# Reading a Nanobody Interface, One Change at a Time

The target is a DUF3509 domain-containing protein from Pseudomonas, possibly shown here as a single domain. The binder is a nanobody, and both chains are numbered sequentially from their first residue.

Target sequence: MNTYLAQLAVEVAERYVIQTERHAEGLSISCRDLKGNLVASRILTAKQLRNASLVSLVMADLKSVLLAPQPLPPITPLPESLHPSAS

Starting binder: QVQLVESGGGSVQAGGSLRLSCAASGYTSSIYSVAWFRQAPGKGDERVAVIYIKSGSTNYADSVKGRFTISQDNAKNTVYLQMNSLKPEDTALYYCASSDNENPGYGYKNWGQGTQVTVSS

Predicted structure:
């Protein structure tokens, strides 16, 4: 898991920053543009993280989104998650 | 948060039918679309069907058109995949996934655990 995200982070570094947040119930992955705006998010539970097939599928989905030719515009956050962590 | 749980997988002979269920719980009002994906050895990953919850619009992979039908029961927060005329090639792990964004280019935020479908000749 961490090796794949580290490699992806390097591959997309000219456009995006990948952040992970580990918590007791799993992992949150947030991808932000270089201005700090959220452009993608994935949530995996601890049980899901032990499912290698599912992790591969989720990582393939994320990779295809971040490597798409056209950069993603920022997404509108859910009302309860409005936080400009960078500013 | 959104939680998804698949059920309904199993073994069936070619030509048979199965119905998969994807039950959603948690903050289900945030769900814009639900998709079914499958993984099989030698075939890679495939998004087989999508339903957009509010419009009821659907989309299917060419490999399953005419055989699979995705539908919803919003009172039960459940999406179904009716699979008819099953072939051995449909053997796979099936996952449901949800998106909270109308733009499909963002992919799927939440995923289920998977349910196995095995089709024998």
């Amino acid at each position: 898991m961490n090796t794949y995200l580290a490699q992806l982070a390097v591959e997309v570094a000219e456009r995006y920053v990948i952040q992970t947040e580990r918590h007791a119930e799993g992992l949150s992955i947030s991808c932000r543009d270089l201005k700090g705006n959220l452009v993608a998010s994935r949530i995996l539970t601890a049980k899901q993280l032990r499912n290698a097939s599912l992790v591969s599928l989720v990582m393939a989905d994320l990779k295809s989104v971040l490597l798409a030719p056209q950069p993603l515009p920022p997404i509108t956050p859910l009302p309860e998650s409005l936080h400009p962590s960078a500013s | 948060q959104v939680q998804l749980v698949e059920s309904g997988g199993g073994s069936v002979q070619a030509g048979g039918s199965l119905r998969l269920s994807c039950a959603a719980s948690g903050y289900t009002s945030s769900i814009y679309s639900v998709a079914w994906f499958r993984q099989a050895p030698g075939k890679g990953d495939e998004r087989v069907a999508v339903i957009y919850i509010k419009s009821g619009s659907t989309n299917y992979a060419d490999s399953v058109k005419g055989r699979f039908t995705i539908s919803q029961d919003n009172a039960k927060n459940t999406v179904y995949l009716q699979m008819n005329s099953l072939k051995p090639e449909d053997t796979a792990l099936y996952y449901c996934a949800s998106s909270d964004n109308e733009n499909p280019g963002y992919g799927y935020k939440n995923w289920g655990q998977g349910t196995q479908v095995t089709v024998s000749s």

Every structure here is modelled, and every effect comes from a structure prediction model's judgement of the interface; nothing is measured in a laboratory.

In the starting model, the nanobody's framework sits against a target helix. Binder residues Phe37, Asp45, Tyr95 and Trp111 lie against the target's Leu57, with Tyr95 and Trp111 also covering Leu54. Binder Gln39 uses its side chain to hydrogen-bond the backbone of target Ser53.

The long CDR3 loop reaches a second area. Binder Tyr106 rests on the target's Pro73 and Ile75, its side chain bonds to the backbone of Pro73, and its own backbone bonds to Arg42. Binder Tyr108 offers backbone hydrogen bonds to the target's Arg42 and Asp61, while binder Lys109 pairs backbone to backbone with Ile43. So the target presents greasy patches with polar and charged groups between them. Which binder side chains suit it?

## 1. Positions 27 and 101

Is binding to the target worse or better with Y27F and N101L together? Tyr27, in CDR1, has no lasting contact with the target. Asn101, in CDR3, only grazes the target's Ile75.

Worse, by prediction, so the starting binder remains the working design. The model does not settle on a reliable placement for this candidate, so the new contacts can't be read. The old ones don't explain the loss either, since neither residue was doing much.

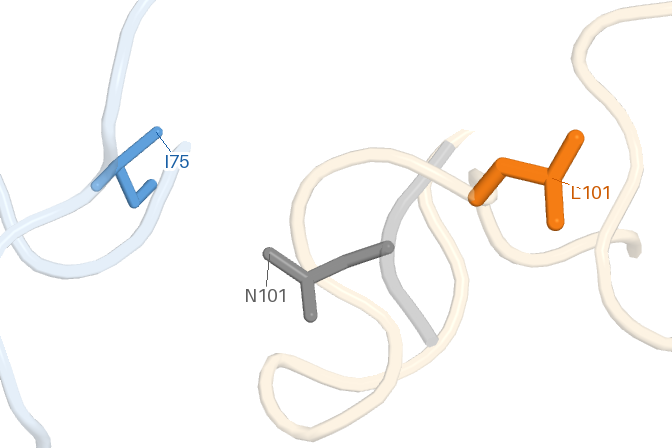
Close-up of N101L beside the target's Ile75, with the old side chain in gray, the new one in orange and the target's residue in blue. Here and below, any dashes link polar atoms that lie close in one sampled model; a bond that most other predictions lack is treated as absent in the text.

## 2. Positions 106 and 109

Next come Y106W and K109R, both in CDR3. Tyr106 has the contacts with Arg42, Pro73 and Ile75 described above; Lys109 lies on the target's Ser41 and Ile43 and pairs with the Ile43 backbone. Keep or toss, binding-wise?

Keep: predicted binding improves, and both changes enter the working design. The binder resettles. Trp106 now covers the target's Ser41, Ile75, Thr76 and Pro77, and its side chain bonds to the backbone of Thr76. Arg109 merely grazes Ile43. Tryptophan's larger aromatic surface probably suits this largely nonpolar area, though the pair was tried together and the credit can't be divided.

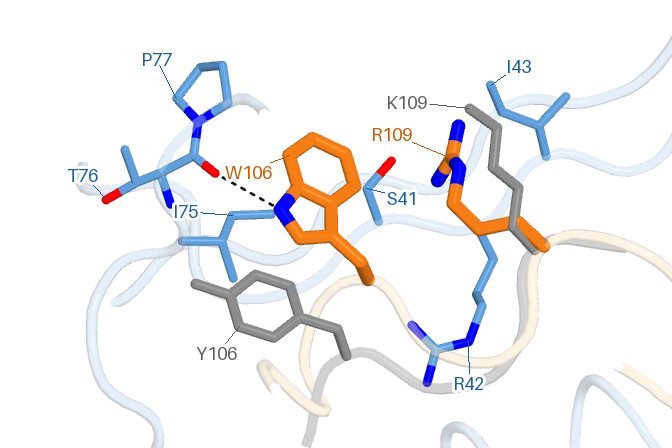
Close-up of Y106W and K109R near the target's Ser41, Arg42, Ile43, Ile75, Thr76 and Pro77, with the old binder laid onto the new pose.

## 3. Positions 104 and 106

Does the P104F and W106Y variant still hold onto the target as well as before? In the working design, Pro104 lies against the target's Val65 and its backbone bonds to Arg42. Trp106 has the broad contacts it has just gained.

No, it is predicted to hold on less well, and the working design stands. Phe104 only skims the target's Leu38, Ala40, Ser41 and Ile75. Tyr106 finds Leu72, Pro73 and Leu78, with backbone bonds to Val39 and Arg42, as the pose shifts. One plausible reason is that tyrosine offers less nonpolar surface than tryptophan, but the loss of Pro104 may matter just as much.

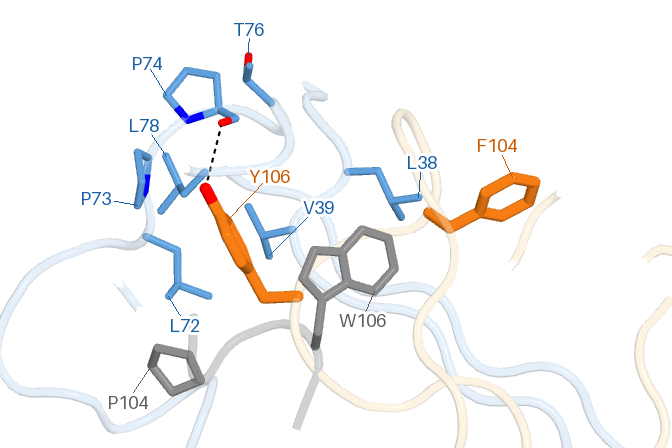
Close-up of W106Y and P104F near the target's Leu38, Val39, Leu72, Pro73, Pro74, Thr76 and Leu78.

## 4. Positions 101 and 108

Now N101R is paired with Y108W. Since the pose moved, Asn101 lies against the target's Leu78, while Tyr108 lightly touches Asp61. Is the interaction with the target likely to be reinforced?

No, it is likely undermined, and by a large margin in the prediction. The working design is unchanged. No trustworthy placement emerges for either new side chain. A charged arginine is perhaps a poor neighbor for greasy Leu78, though Trp108 could equally be at fault.

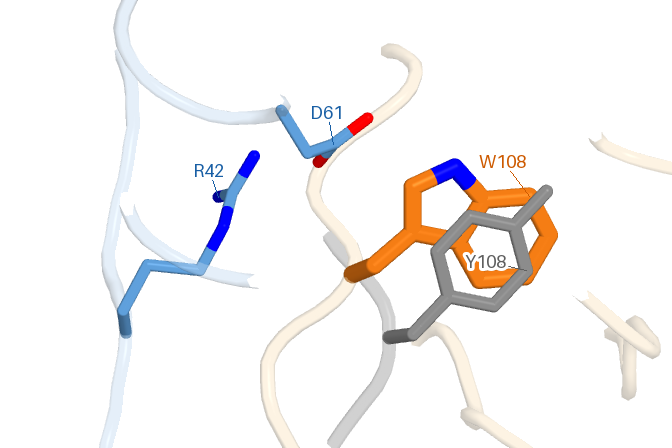
Close-up of Y108W near the target's Arg42 and Asp61.

## 5. Positions 27 and 101 again

Do Y27K and N101K disrupt the binder's association with the target? Tyr27 still makes no stable contact, and Asn101 still leans on the target's Leu78.

Yes, the predicted association is severely disrupted, and the working design stays put. The model gives no dependable view of either lysine. The same tentative explanation fits: a positive charge gains little from facing leucine. Lys27 arrived at the same time, however, so its share is unknown.

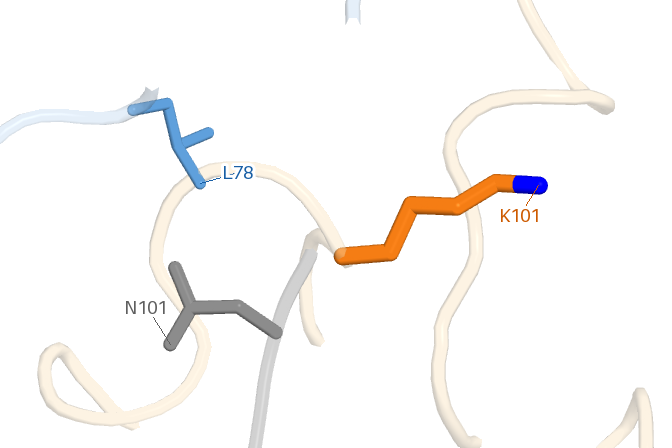
Close-up of N101K near the target's Leu78, with the variant laid onto the earlier design's pose.

## 6. Positions 29 and 101

Is binding worse or better with S29E and N101S? Ser29, in CDR1, has no stable target contact, while Asn101 keeps its place on Leu78.

Far worse, the model predicts, and neither change is carried forward. This time there is a pose to inspect. Glu29 still touches nothing consistently, and Ser101 has lost Leu78, perhaps because serine is shorter than asparagine. Elsewhere, Asp45 gives up the target's Ser56 and Ala60, while Trp106 and Tyr108 gain backbone bonds to Arg42. These modest exchanges don't fully account for so large a drop.

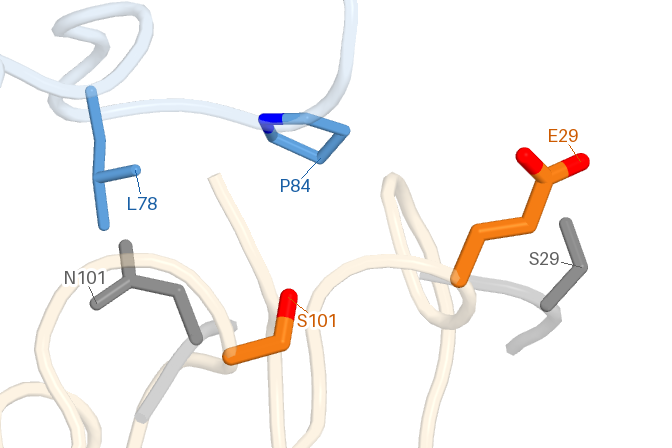
Close-up of N101S and S29E near the target's Leu78 and Pro84.

## 7. Positions 57, 101 and 106

Consider S57T, N101T and W106L. Ser57, in CDR2, has no lasting contact; Asn101 rests on the target's Leu78; Trp106 covers Ser41, Ile75, Thr76 and Pro77 and bonds to the Thr76 backbone. Keep or toss?

Toss: predicted binding worsens greatly, and the working design keeps its three original residues. The new contacts can't be read with any assurance. Leucine is nonpolar, but it lacks tryptophan's broad aromatic ring and its ability to hydrogen-bond, which may explain part of the loss.

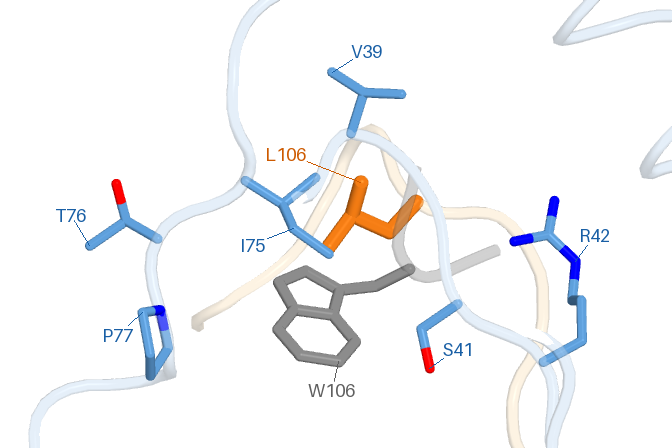
Close-up of W106L near the target's Val39, Ser41, Arg42, Ile75, Thr76 and Pro77, with the variant laid onto the earlier design's pose.

## 8. Positions 105, 106 and 107

Does the variant with G105S, W106E and G107R hold on as well as before? Gly105 pairs backbone to backbone with the target's Ser41 and also bonds to Arg42 through its backbone. Trp106 has its usual broad contacts, and Gly107 brushes Arg42 and Asp61.

No, it holds on far less well in the prediction, so the working design carries on. The model can't place the altered stretch convincingly. A negatively charged glutamate is a doubtful substitute for tryptophan on a mostly nonpolar patch, but with three neighbors altered at once, the blame is shared.

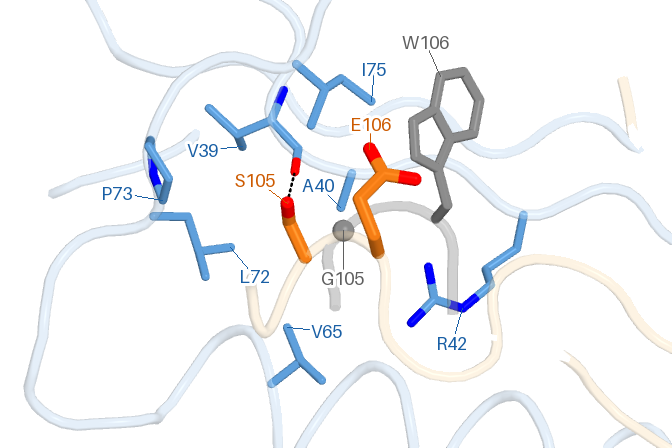
Close-up of W106E and G105S near the target's Val39, Ala40, Arg42, Val65, Leu72, Pro73 and Ile75.

## 9. Positions 103 and 107

Is the interaction likely to be reinforced by N103M with G107E? Asn103 sits against the target's Ile75, and Gly107 is the small residue close to Arg42 and Asp61.

No, it is likely undermined, again heavily, and the working design survives intact. The new arrangement is too uncertain to describe. Glutamate might have been expected to attract Arg42, but any such benefit doesn't show. Possibly there is simply little room for a side chain where glycine had none.

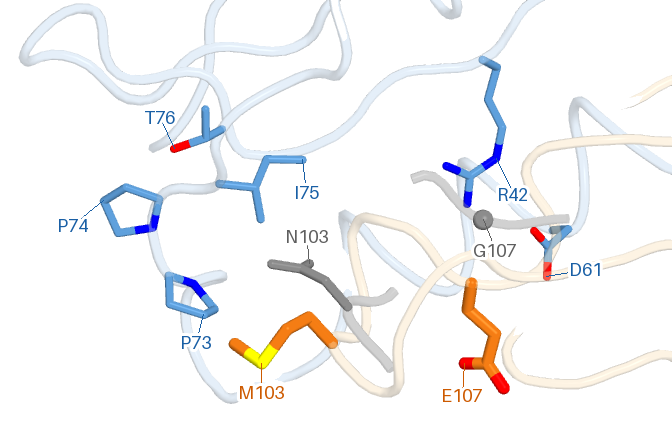
Close-up of N103M and G107E near the target's Arg42, Asp61, Pro73, Pro74, Ile75 and Thr76.

## 10. Positions 103 and 105

N103S and G105A are both small changes. Asn103 touches the target's Ile75; Gly105 makes backbone hydrogen bonds to Ser41 and Arg42. Do they disrupt the association?

Yes, severely, according to the prediction, and the working design is retained. No clear pose shows what replaces the old contacts. Even alanine's single methyl group may crowd a glycine held this close to the target, although the shorter Ser103 could also contribute.

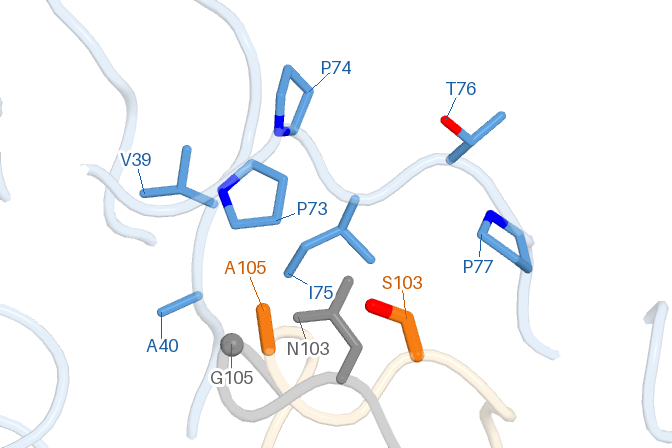
Close-up of G105A and N103S near the target's Val39, Ala40, Pro73, Pro74, Ile75, Thr76 and Pro77.

## 11. Positions 29, 107 and 108

Is binding worse or better with S29A, G107S and Y108E? Ser29 has no stable contact, Gly107 grazes the target's Arg42 and Asp61, and Tyr108 also grazes Asp61.

Much worse, as modelled, and the working design does not move. The new contacts remain unresolved. Glu108 would carry a negative charge near the equally negative Asp61, a likely source of repulsion, but the candidate can't separate that from the other two changes.

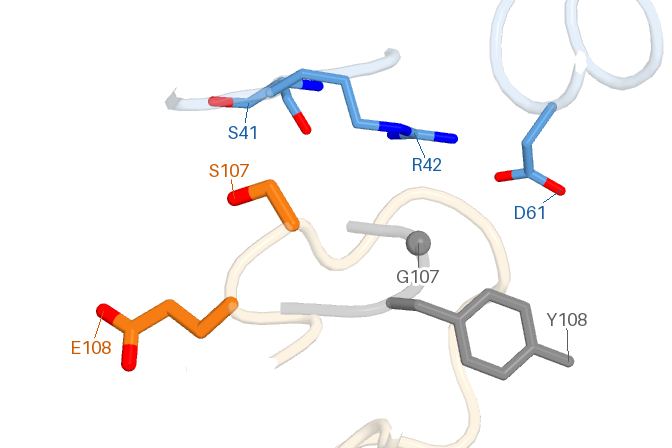
Close-up of G107S and Y108E near the target's Ser41, Arg42 and Asp61, with the variant laid onto the earlier design's pose.

## 12. Positions 27, 103 and 108

Here are Y27H, N103I and Y108K. Tyr27 has no lasting contact, Asn103 lies on the target's Ile75, and Tyr108 skims Asp61. Keep or toss?

Keep: predicted binding improves, and all three changes join the working design. His27 still makes no stable contact. Ile103 lightly touches the target's Leu72 and Pro73, and Lys108 lightly touches Ser41 and Arg42. The pose shifts, so Trp106 adds Leu72 and Gly107 pairs with the Val39 backbone, while Asp45 loses Ser56 and Ala60. A nonpolar residue at 103 plausibly suits these surroundings better than polar asparagine, but the trio shares the credit.

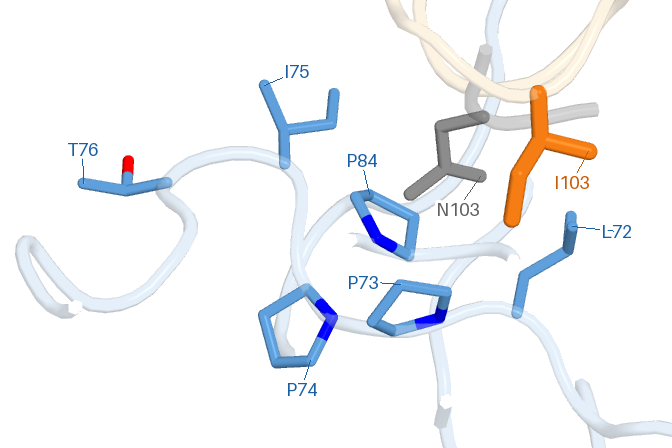
Close-up of N103I near the target's Leu72, Pro73, Pro74, Ile75, Thr76 and Pro84.

## 13. Positions 106 and 108

Does the W106R and K108Y variant hold on as well as the new working design? Trp106 now covers the target's Val39, Leu72, Pro73, Pro74 and Ile75, and its side chain bonds to the Pro73 backbone. Lys108 only skims Ser41 and Arg42.

No, it is expected to hold on less well, so Trp106 and Lys108 stay. Arg106 does find hydrogen bonds: its side chain reaches the backbones of Val39 and Pro73, and its own backbone reaches Arg42. Tyr108 regains backbone bonds to Arg42 and Asp61. Yet Arg106 rests on only Leu72 and Pro73, and a charged chain probably can't replace tryptophan's aromatic cover.

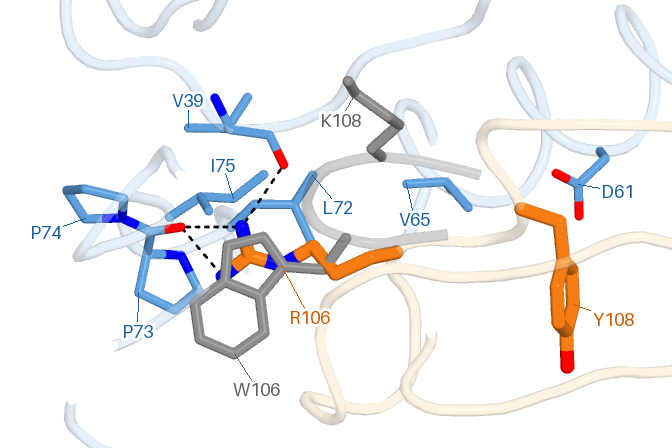
Close-up of W106R and K108Y near the target's Val39, Asp61, Val65, Leu72, Pro73, Pro74 and Ile75.

## 14. Positions 103 and 108

Is the interaction likely to be reinforced by I103L and K108Y? Ile103 has its light contact with the target's Leu72 and Pro73, and Lys108 with Ser41 and Arg42.

Yes, it is likely reinforced, and both changes are carried forward. Leu103 now lies firmly on Ile75, and Tyr108 returns to grazing Asp61. With the shifted pose, Asp45 recovers Ser56 and Ala60, although Trp106 gives up Leu72 and Gly107 its pairing with Val39. The nonpolar match between Leu103 and Ile75 may help, but Tyr108 came with it.

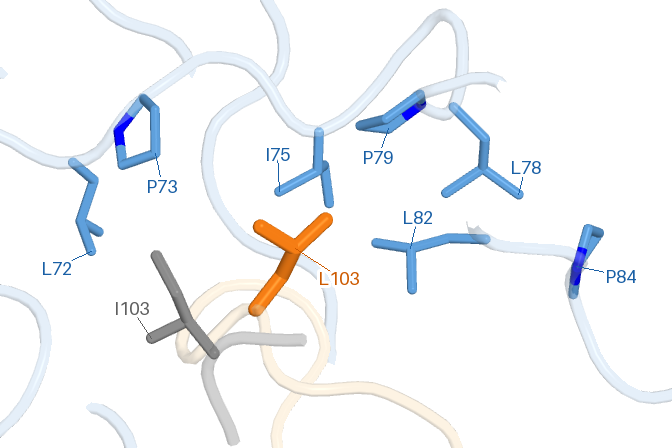
Close-up of I103L near the target's Leu72, Pro73, Ile75, Leu78, Pro79, Leu82 and Pro84.

## 15. Positions 30 and 105

Do S30Q and G105E disrupt the association? Ser30, in CDR1, has no steady contact. Gly105 still joins the backbone of target Ser41 and bonds to Arg42.

Yes, the prediction shows a severe disruption, and the working design is kept. The model offers no reliable new contacts. Glutamate is far bulkier than glycine, so crowding is a reasonable guess, with Gln30's part left open.

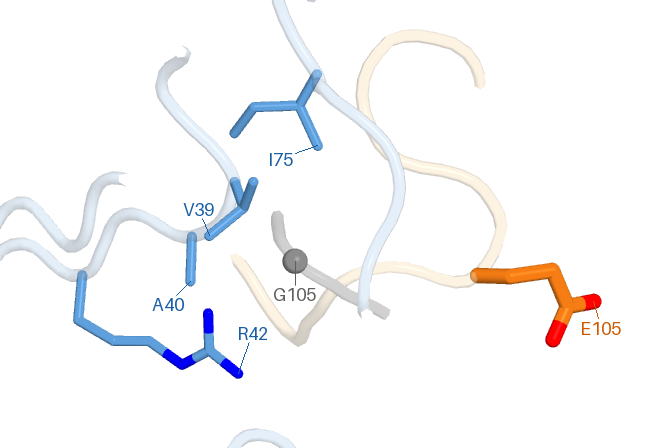
Close-up of G105E near the target's Val39, Ala40, Arg42 and Ile75, with the variant laid onto the earlier design's pose.

## 16. Positions 101, 103 and 106

Is binding worse or better with N101S, L103N and W106L? Asn101 now rests on the target's Leu82, Leu103 on Ile75, and Trp106 on Ser41, Ile75, Thr76 and Leu78.

Far worse in the prediction, and the working design holds. Ser101 loses its stable contact. Asn103 stays on Ile75, while Leu106 meets Ala40, Leu72 and Ile75 and gains a backbone bond to Arg42. Pro104, itself unaltered, loses both Arg42 and Val65. Leucine's smaller, non-aromatic side chain may again be a weak stand-in for tryptophan, but three changes are entangled.

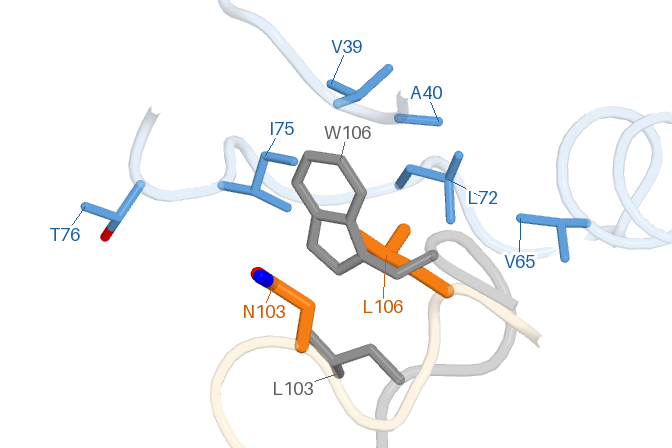
Close-up of W106L and L103N near the target's Val39, Ala40, Val65, Leu72, Ile75 and Thr76, with the old binder laid onto the new pose.

## 17. Positions 107 and 108

Finally for this loop, G107L and Y108R. Gly107 barely meets the target's Arg42, and Tyr108 barely meets Asp61. Keep or toss?

Toss: predicted binding worsens greatly, and the working design is left alone. Curiously, Leu107 gains a good deal: backbone pairing with Val39 and Ser41, a backbone bond to Arg42, and contact with Val39. Arg108 skims Ser41, Arg42 and Ile43. Asp45 loses Ser56, but the contacts as a whole don't explain the size of the fall.

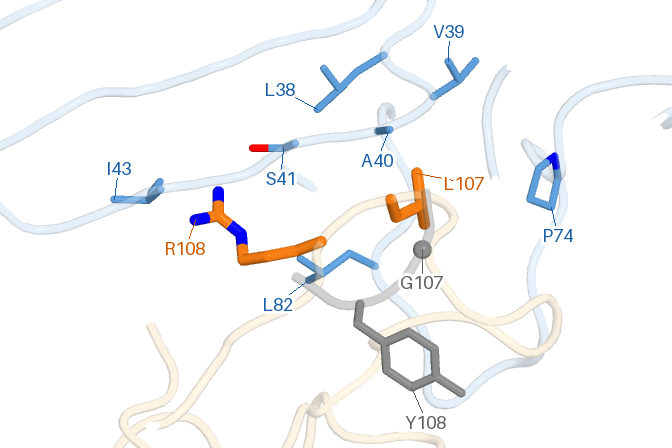
Close-up of G107L and Y108R near the target's Leu38, Val39, Ala40, Ser41, Ile43, Pro74 and Leu82, with the old binder laid onto the new pose.

## The design that remains

The best design carries Y27H, N103L, Y106W and K109R relative to the start, and its predicted binding is far better.

Final binder: QVQLVESGGGSVQAGGSLRLSCAASGHTSSIYSVAWFRQAPGKGDERVAVIYIKSGSTNYADSVKGRFTISQDNAKNTVYLQMNSLKPEDTALYYCASSDNELPGWGYRNWGQGTQVTVSS

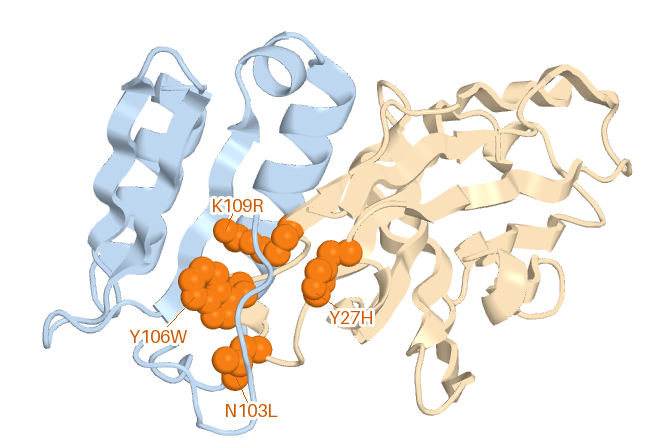
The whole final complex, with the target in pale blue, the binder in pale orange and the side chains that differ from the start as orange spheres.

## What this target wants from a binder

The predictions favor a binder that covers two nonpolar areas. On the helix, framework residues Phe37, Tyr95 and Trp111 cover the target's Leu57, with Tyr95 and Trp111 also on Leu54; Gln39 and Asp45 add hydrogen bonds to Ser53 and Ser56. None of these five was ever varied, so their importance is inferred from contacts alone.

In CDR3, position 106 favors a large aromatic side chain, tryptophan above all. Tyrosine, leucine, glutamate and arginine each appear there in weaker candidates, always with other changes. Position 103 seems to favor leucine facing Ile75. Isoleucine also appeared in an improved design; methionine did not, but it came with G107E.

Positions 105 and 107 are best left as glycine: every replacement tried, small or large, accompanied a steep predicted loss. Asparagine is the safest choice at 101, where leucine, arginine, lysine, serine and threonine all appeared in weaker candidates. Pro104 looks worth keeping, on the evidence of one mixed candidate.

Position 108 is less clear. Lysine arrived in one improved design and tyrosine replaced it in another, while tryptophan, glutamate and arginine came with large losses. Arg109 came in alongside Trp106, and its side chain bonds to the Ser41 backbone in the final model, but it sits near the like-charged Arg42, so its own value is uncertain. His27 touches nothing steadily, and its contribution is unknown.

Above all, avoid charge or lost aromatic surface at 106, and side chains where the loop needs glycine. Extra contacts alone are no guarantee of stronger predicted binding.